Designing a minibinder for dCMP deaminase

The target is dCMP deaminase: MDDKFYMKLAIEEAKKCPPSETAYSVGCVIVNVSGEIIARCYSREVDDKVHAEEGALAKLNGKAKDCVIYSTMEPCSVRKSRPKSCTQHIIDSGAKKVVYGLKEPIHFVADCKGHELLEQAGIEVVYFKELEEECLEMNKHLGD

The starting binder is: SHNYGHLSAAEIKELKREIMLAKMLAEMIGDQLGSEEDSERLRREAKQIKQQMANPQISYESILRQLKQLRERHQRRARELLEEVEREQQHQ

Folding the sequences together gives this model.
């Protein structure tokens, strides 16, 4: 199983999210060293304020040592409404790698704070641009 | 969408994509950066530009340019907000 396989599963997870008039939908899948999916979550599955990455990690009691985290969007680096950002949750989890398909909306290009913070913490980070359009698909109603 | 007969299907798709991106940015500004004022301003401005799609006297290229410029301005504003939040957290 390669990164494309698991990224497609994160996209399918995001599609489970009920469409919102204002909020965008994200899907997250966490995979262990054996290639088993040990958690999955979509935006607001846990409650209205919980992003997919935080929700997936919460199902593992915050621990994902040596796991790979697949998300349809770059984990947030700042969240004023929560005690910790998704990026900080991932760093604290012990995950070894993060793969994502969509940069946060704040950036045009390369200045992704979540990506940089994860790398600075020693986590391998992959921007899986090949699936960017599929990572946007579940949010296209926001253009209506 | 049924009011956009002067625009091609491809043009409508591209304009709707830019509106989607603007709304995603607005949600990030409000939710992550804590500025409901800036979030509401972006949403209001995007709606005003979207309304131009129904006017045959306004070109596709003009509307697309306005939406891209809107997103770029608010991305710059969002970066200023992010820097303020990071500065406040460093002084904690």
């Amino acid at each position: 199983m390669d990164d494309k396989f698991y990224m497609k599963l994160a996209i399918e997870e995001a599609k489970k999210c009920p469409p919102s008039e204002t909020a965008y939908s994200v899907g997250c899948v966490i995979v262990n060293v054996s290639g088993e999916i040990i958690a999955r979550c979509y935006s607001r599955e846990v409650d209205d304020k919980v992003h997919a990455e935080e929700g997936a990690l919460a199902k593992l009691n915050g621990k994902a040592k040596d796991c790979v985290i697949y998300s349809t969007m770059e984990p947030c680096s700042v969240r004023k409404s929560r005690p910790k950002s998704c990026t900080q949750h991932i760093i604290d989890s012990g995950a070894k790698k993060v793969v994502y398909g969509l940069k946060e909306p704040i950036h045009f290009v390369a200045d992704c704070k979540g990506h940089e913070l994860l790398e600075q913490a020693g986590i391998e980070v992959v921007y899986f641009k090949e699936l960017e359009e599929e990572c946007l698909e579940m949010n296209k109603h926001l253009g209506d | 969408s049924h009011n956009y007969g002067h625009l091609s299907a491809a043009e409508i798709k591209e304009l709707k994509r830019e509106i989607m991106l603007a709304k995603m940015l607005a949600e990030m500004i409000g939710d992550q950066l804590g500025s409901e004022e800036d979030s509401e301003r972006l949403r209001r401005e995007a709606k005003q530009i979207k309304q131009q799609m129904a006017n045959p006297q306004i070109s596709y290229e003009s509307i697309l340019r306005q939406l891209k410029q809107l997103r770029e301005r608010h991305q710059r504003r969002a970066r200023e907000l992010l820097e303020e939040v990071e500065r406040e957290q460093q002084h904690q």

All structures and binding outcomes here are computer predictions rather than measurements, with designs compared by how a model scores their interface.

Each step alters the best design so far, called the template. What happens when the starting binder takes the swaps Asp31→Lys, Glu72→Asp and Leu82→Phe? Asp31 hydrogen-bonds to target His51 and forms a salt bridge with target Arg79. Glu72 has no lasting contact, and Leu82 rests on target Val78 and Ile106.

Result: Predicted binding is about the same, so the template stays. Lys31 loses those contacts, while Phe82 additionally reaches target Lys113. Losses and gains may cancel.

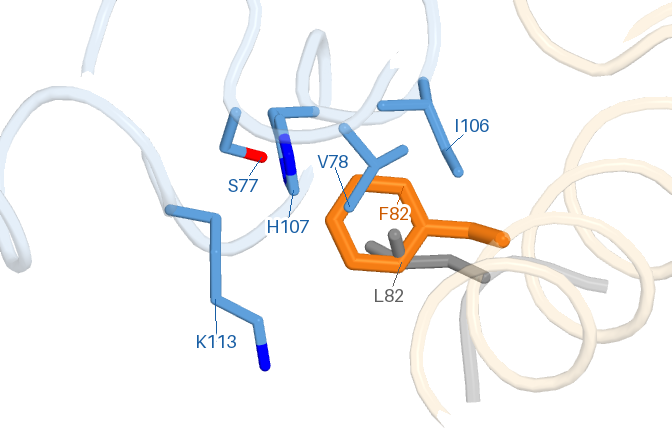
Leu82→Phe near target Val78, Ile106 and Lys113, with the old side chain gray, the new one orange and target residues blue. Here and below, any dashes link polar atoms that lie close in one sampled model; a bond that most other predictions lack is treated as absent in the text.

What does Arg79→Leu do in the binder's third helix? This arginine lies against target Ile106 and pairs with target Asp111.

Result: The score is essentially level, and the swap is dropped. Leucine keeps the Ile106 contact without the salt bridge, which suggests that this charge pair is dispensable.

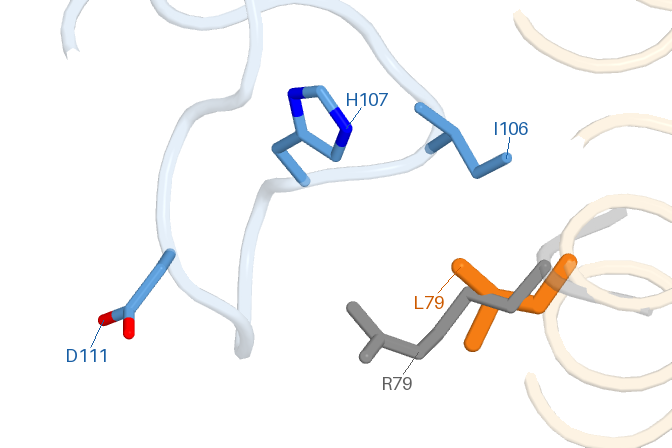
Binder Arg79→Leu beside target Ile106, His107 and Asp111.

How do Leu33→Val, Arg43→Gln and Val85→Gln fare together? Leu33 only grazes the target. Arg43, in the second helix, touches target Thr22, and Val85, in the third, meets target Val78 and Lys80.

Result: The design is inferior by the score. All three new side chains make only glancing contact, so lost packing at positions 43 and 85 is a plausible cause.

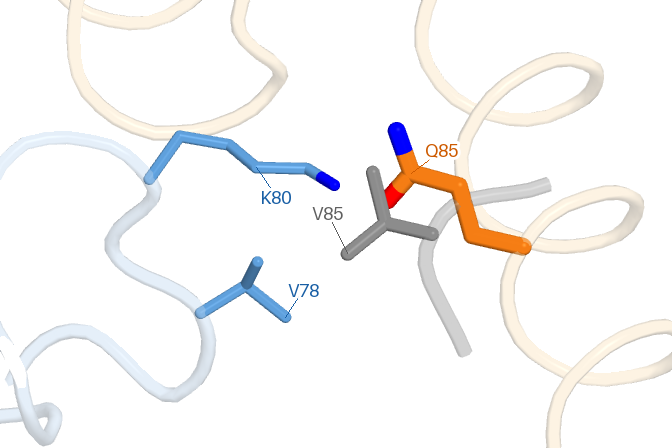
Val85→Gln with target Val78 and Lys80.

What about Met20→Leu, Met28→Phe and Gln32→Tyr, all in the first helix? Met20 sits against target Leu136, Asn139, Lys140 and Leu142, and Met28 against target Glu104, Pro105 and Ile106. Gln32 hydrogen-bonds to target Tyr24 and lies among target His51, Cys76 and Arg79.

Result: Predicted binding is weaker. The new residues keep much the same neighbours, but binder Asp31 and Gln75 each lose a hydrogen bond. The altered shapes may disturb the fit, though no one swap can be blamed.

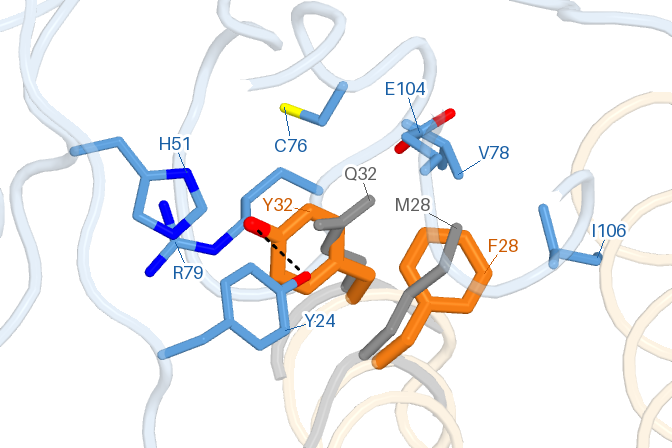
Gln32→Tyr and Met28→Phe among target Tyr24, His51, Cys76, Arg79, Glu104 and Ile106.

Where do Lys16→Trp, Leu25→Gln and Glu72→Lys lead? Lys16 touches target Gly143 and pairs with target Asp144, Leu25 covers target Pro105 and Ile106, and Glu72 has no regular partner.

Result: This variant is inferior to the template by the score. Trp16 cannot form the salt bridge, and Gln25 only brushes Pro105. Losing either the charge pair or the hydrophobic cover could account for the decline.

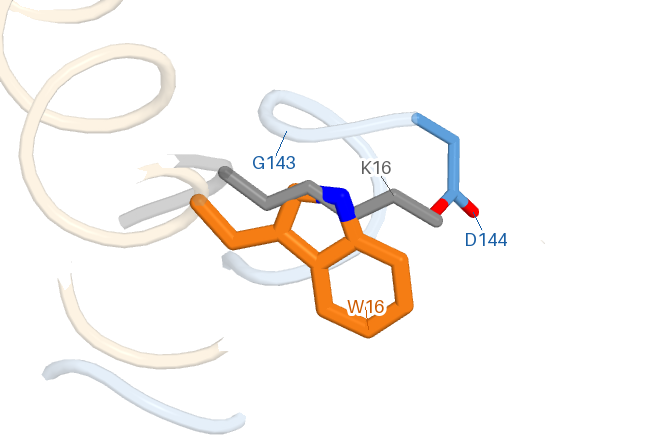
Lys16→Trp next to target Gly143 and Asp144.

What follows from Met28→Thr alone? The long methionine side chain spans target Glu104, Pro105 and Ile106.

Result: Predicted binding hardly moves, and the template keeps methionine. Thr28 retains only Ile106 of those three but hydrogen-bonds to target Tyr24, perhaps an even trade.

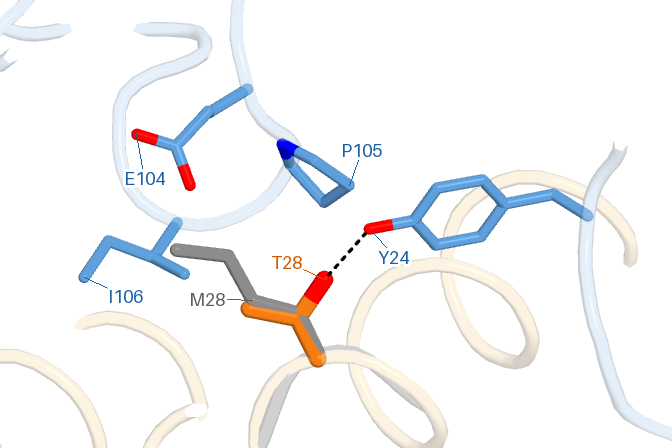
Met28→Thr with target Tyr24, Glu104, Pro105 and Ile106.

How does the binder respond to Met20→Ile, Gln32→Arg and Glu72→Lys? Met20 occupies the patch around target Leu136 and Leu142, Gln32 lies by target His51 and Arg79, and Glu72 makes no stable contact.

Result: Predicted binding is far weaker. Ile20 keeps its neighbours and Arg32 even adds a salt bridge to target Glu104, while binder Asp31 loses its bond to His51. The contacts do not readily explain so large a drop.

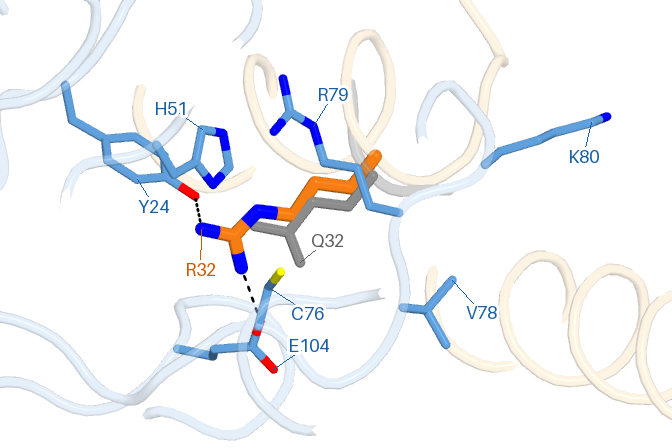
Gln32→Arg amid target Tyr24, His51, Cys76, Arg79 and Glu104.

What comes of Met24→Lys, Glu27→Leu and Glu86→Arg? Met24 lies against target Tyr24 and Leu136, Glu27 touches target Ala23 and Tyr24, and Glu86 skims target Lys113.

Result: The combination is inferior by the score. The binder shifts on the target, and its Lys16 and Arg17 lose their salt bridges. Lys24 now meets target Phe108, and Leu27 reaches target Thr22 and Leu142. Placing a charge at the hydrophobic position 24 may drive the shift.

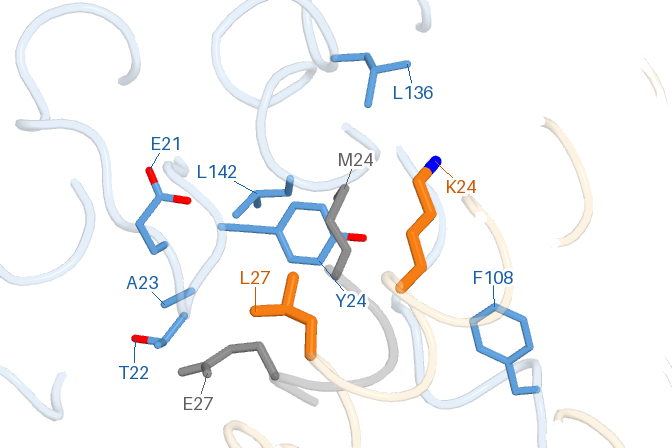
Glu27→Leu and Met24→Lys near target Thr22, Tyr24, Phe108, Leu136 and Leu142.

What if the swaps are Leu21→Gln, Asp31→Asn and Glu88→Gln? Leu21 and Glu88 lightly touch target Leu136 and Lys80 respectively, while Asp31 engages target His51 and Arg79.

Result: By the score, this design is far inferior. Asn31 hydrogen-bonds to both partners but lacks the salt bridge, and binder Met24, Leu25 and Met28 each lose a packing contact. Since the earlier Lys31 variant lost that bridge without penalty, disturbed packing along the first helix seems the likelier cause.

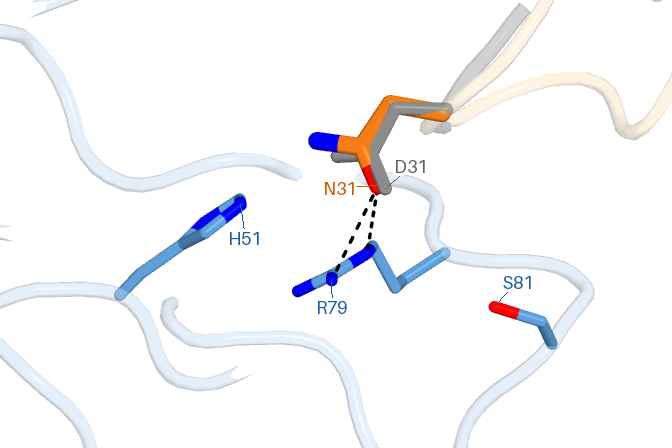
Asp31→Asn with target His51, Arg79 and Ser81.

What does Glu27→Ile do by itself? The glutamate lies against target Ala23 and Tyr24 without forming a salt bridge.

Result: Predicted binding is stronger, and this design becomes the template. Ile27 keeps both contacts and adds target Glu21, Thr22 and Leu142, while the binder's backbone gains hydrogen bonds to target Tyr24. This surface probably suits a hydrophobic side chain better than an unpaired charge. Any similar benefit from Leu27 earlier may have been masked by its companion swaps.

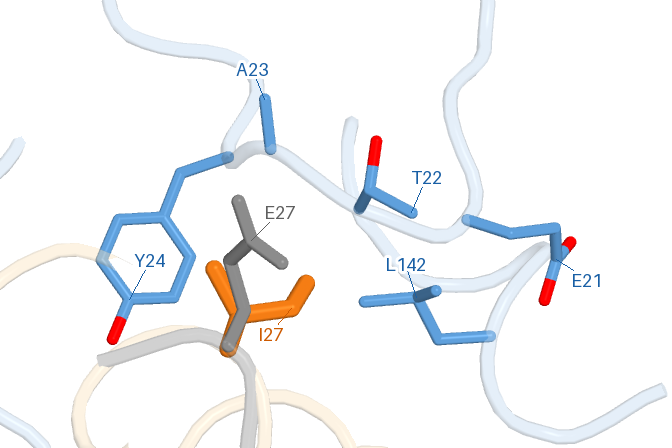
Glu27→Ile against target Glu21, Thr22, Ala23, Tyr24 and Leu142.

How does Lys23→Arg fare, one helical turn away? Lys23 pairs with target Glu21, and it both touches target Leu142 and hydrogen-bonds to its backbone.

Result: The score is much the same, so the template stands. Arg23 exchanges the salt bridge for a bond to the backbone of target Asp144, apparently of similar worth.

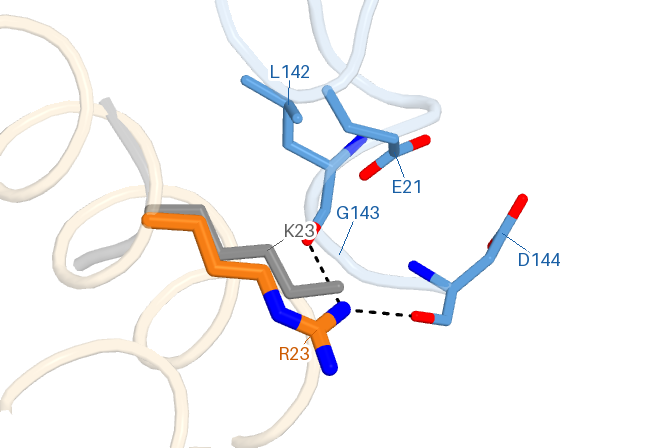
Lys23→Arg beside target Glu21, Leu142, Gly143 and Asp144.

And if Lys23→Arg comes with Ile27→Tyr and Gln32→Glu? Lys23 and Ile27 have the contacts just described, while Gln32 now touches target Cys76 and shares a backbone hydrogen bond with target Lys80.

Result: The design is superior by the score, and all three swaps enter the template. Tyr27 lies along target Thr22, Ala23 and Tyr24. Glu32 fits against target His51, Cys76 and Arg79, despite the like charge of target Glu104 nearby. Arg23 alone changed little, so the gain probably involves the aromatic ring, the glutamate near positive Arg79, or both.

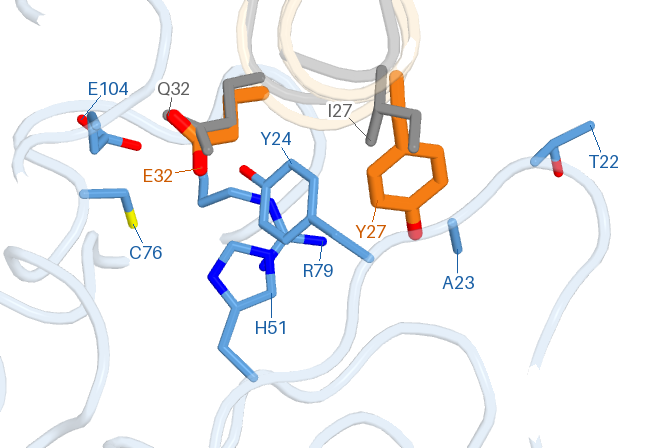
Gln32→Glu and Ile27→Tyr with target Thr22, Ala23, Tyr24, His51, Cys76, Arg79 and Glu104.

What is the effect of Lys16→Arg, Arg17→His and Tyr27→Phe? Lys16 and Arg17 form salt bridges with target Asp144 and Glu133 respectively, and Tyr27 covers the target loop from Thr22 to Tyr24.

Result: Predicted binding is roughly unchanged, and none is kept. Arg16 preserves its bridge, His17 forms none, and Phe27 covers the same loop. The ring at position 27 thus seems to matter more than its hydroxyl.

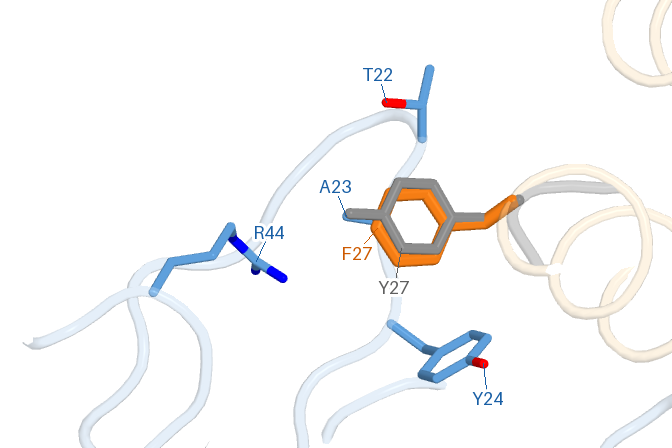
Tyr27→Phe near target Thr22, Ala23, Tyr24 and Arg44.

What does Met28→Thr do on this template? Met28 again touches target Glu104, Pro105 and Ile106.

Result: The two designs are about level by the score, so methionine stays. Thr28 bonds to target Tyr24 and retains Pro105 and Ile106, but binder Arg79 and Leu82 lose their hold on Ile106, possibly offsetting the new bond.

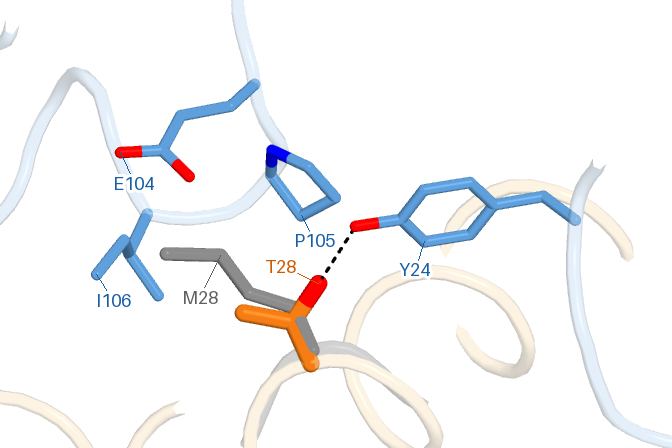
Met28→Thr beside target Tyr24, Glu104, Pro105 and Ile106.

What happens when Met28→Thr is joined by Ala46→Val and Leu82→Ala? Met28 lies on the same target loop, Ala46 in the second helix has no lasting target contact, and Leu82 rests on target Ile106.

Result: Predicted binding is stronger, making this the template. Thr28 again bonds to target Tyr24, Val46 has no regular target partner, and Ala82 just grazes target Val78. Threonine alone was neutral, so the gain appears to need at least one of the other swaps. They may help the helices settle, but the contacts do not show how.

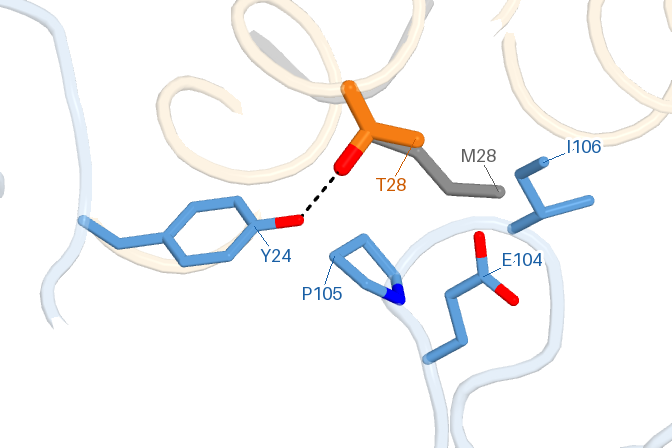
Met28→Thr among target Tyr24, Glu104, Pro105 and Ile106.

How does Tyr27→Asn compare? The tyrosine ring lies over target Thr22, Ala23 and Tyr24.

Result: The variant is far inferior by the score and is set aside. Asn27 touches the same residues and adds a hydrogen bond to the Ala23 backbone. A small polar group probably cannot replace the broad nonpolar surface of a ring.

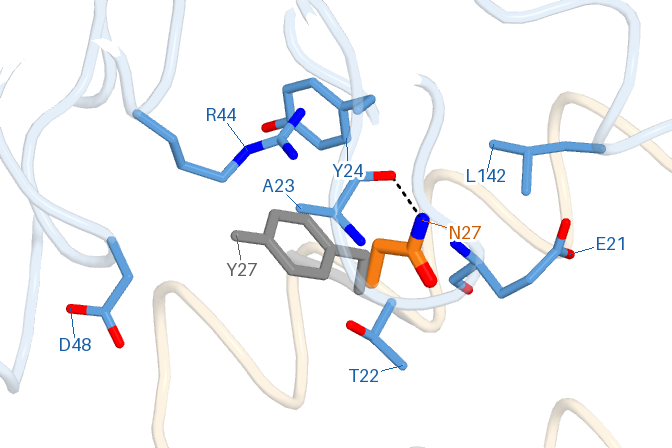
Tyr27→Asn with target Glu21, Thr22, Ala23 and Tyr24.

What does Met20→Phe bring? Met20 nestles among target Leu136, Asn139, Lys140 and Leu142.

Result: Predicted binding is much weaker, and methionine remains. Phe20 has the same neighbours, but binder Leu21 and Met24 lose target Phe108, and binder Arg17 loses a salt bridge to target Glu132. The rigid ring may displace the helix where flexible methionine adapts.

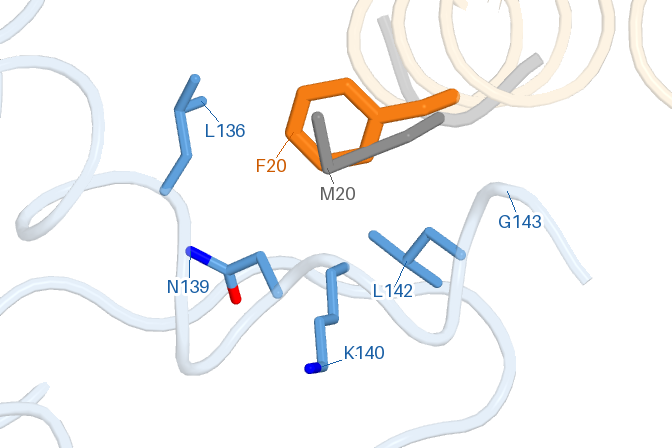
Met20→Phe against target Leu136, Asn139, Lys140 and Leu142.

The best design overall carries Lys23→Arg, Glu27→Tyr, Met28→Thr, Gln32→Glu, Ala46→Val and Leu82→Ala. Its interface is modelled with confidence, and its predicted binding is far stronger than that of the starting binder.

Its sequence is: SHNYGHLSAAEIKELKREIMLARMLAYTIGDELGSEEDSERLRREVKQIKQQMANPQISYESILRQLKQLRERHQRRARELAEEVEREQQHQ

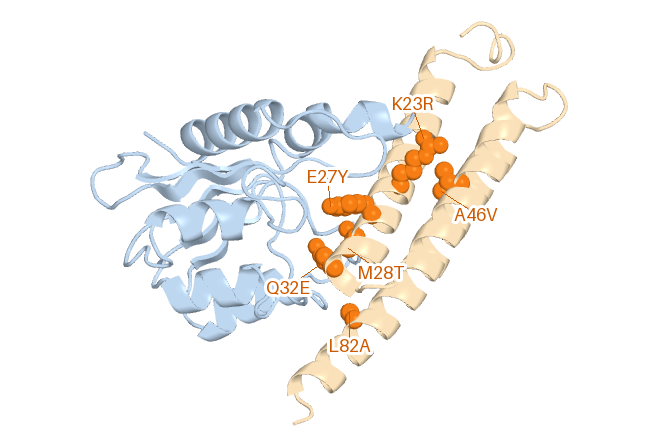
The final complex, with the target pale blue, the binder pale orange and side chains that differ from the start as orange spheres.

The predictions favor a binder whose first helix carries most of the interface. The clearest preference is at position 27, for a sizeable hydrophobic or aromatic side chain against target Thr22, Ala23 and Tyr24. Methionine is favored at position 20, facing target Leu136 and Leu142: phenylalanine alone is costly, and leucine and isoleucine appear only in inferior combinations. Binder Met24 and Leu25 extend this hydrophobic face to target Phe108, Pro105 and Ile106.

Around that core, the favored design places positive side chains at 16 and 23 near the target's Leu142 to Asp144, threonine at 28 beside target Tyr24, and acidic residues at 31 and 32 by target His51 and Arg79. None of these is shown to help on its own. The third helix adds contacts with target Lys80 and Ile106 and tolerates change at binder positions 79 and 82.

The predictions argue most directly against a small polar or acidic residue at binder position 27 and phenylalanine at 20. With less certainty, since the swaps come in groups, they also disfavor polar or charged residues at 21, 24, 25 and 85, and bulky ones at 32. An extra hydrogen bond or salt bridge is no assurance of stronger predicted binding if the packing around it suffers.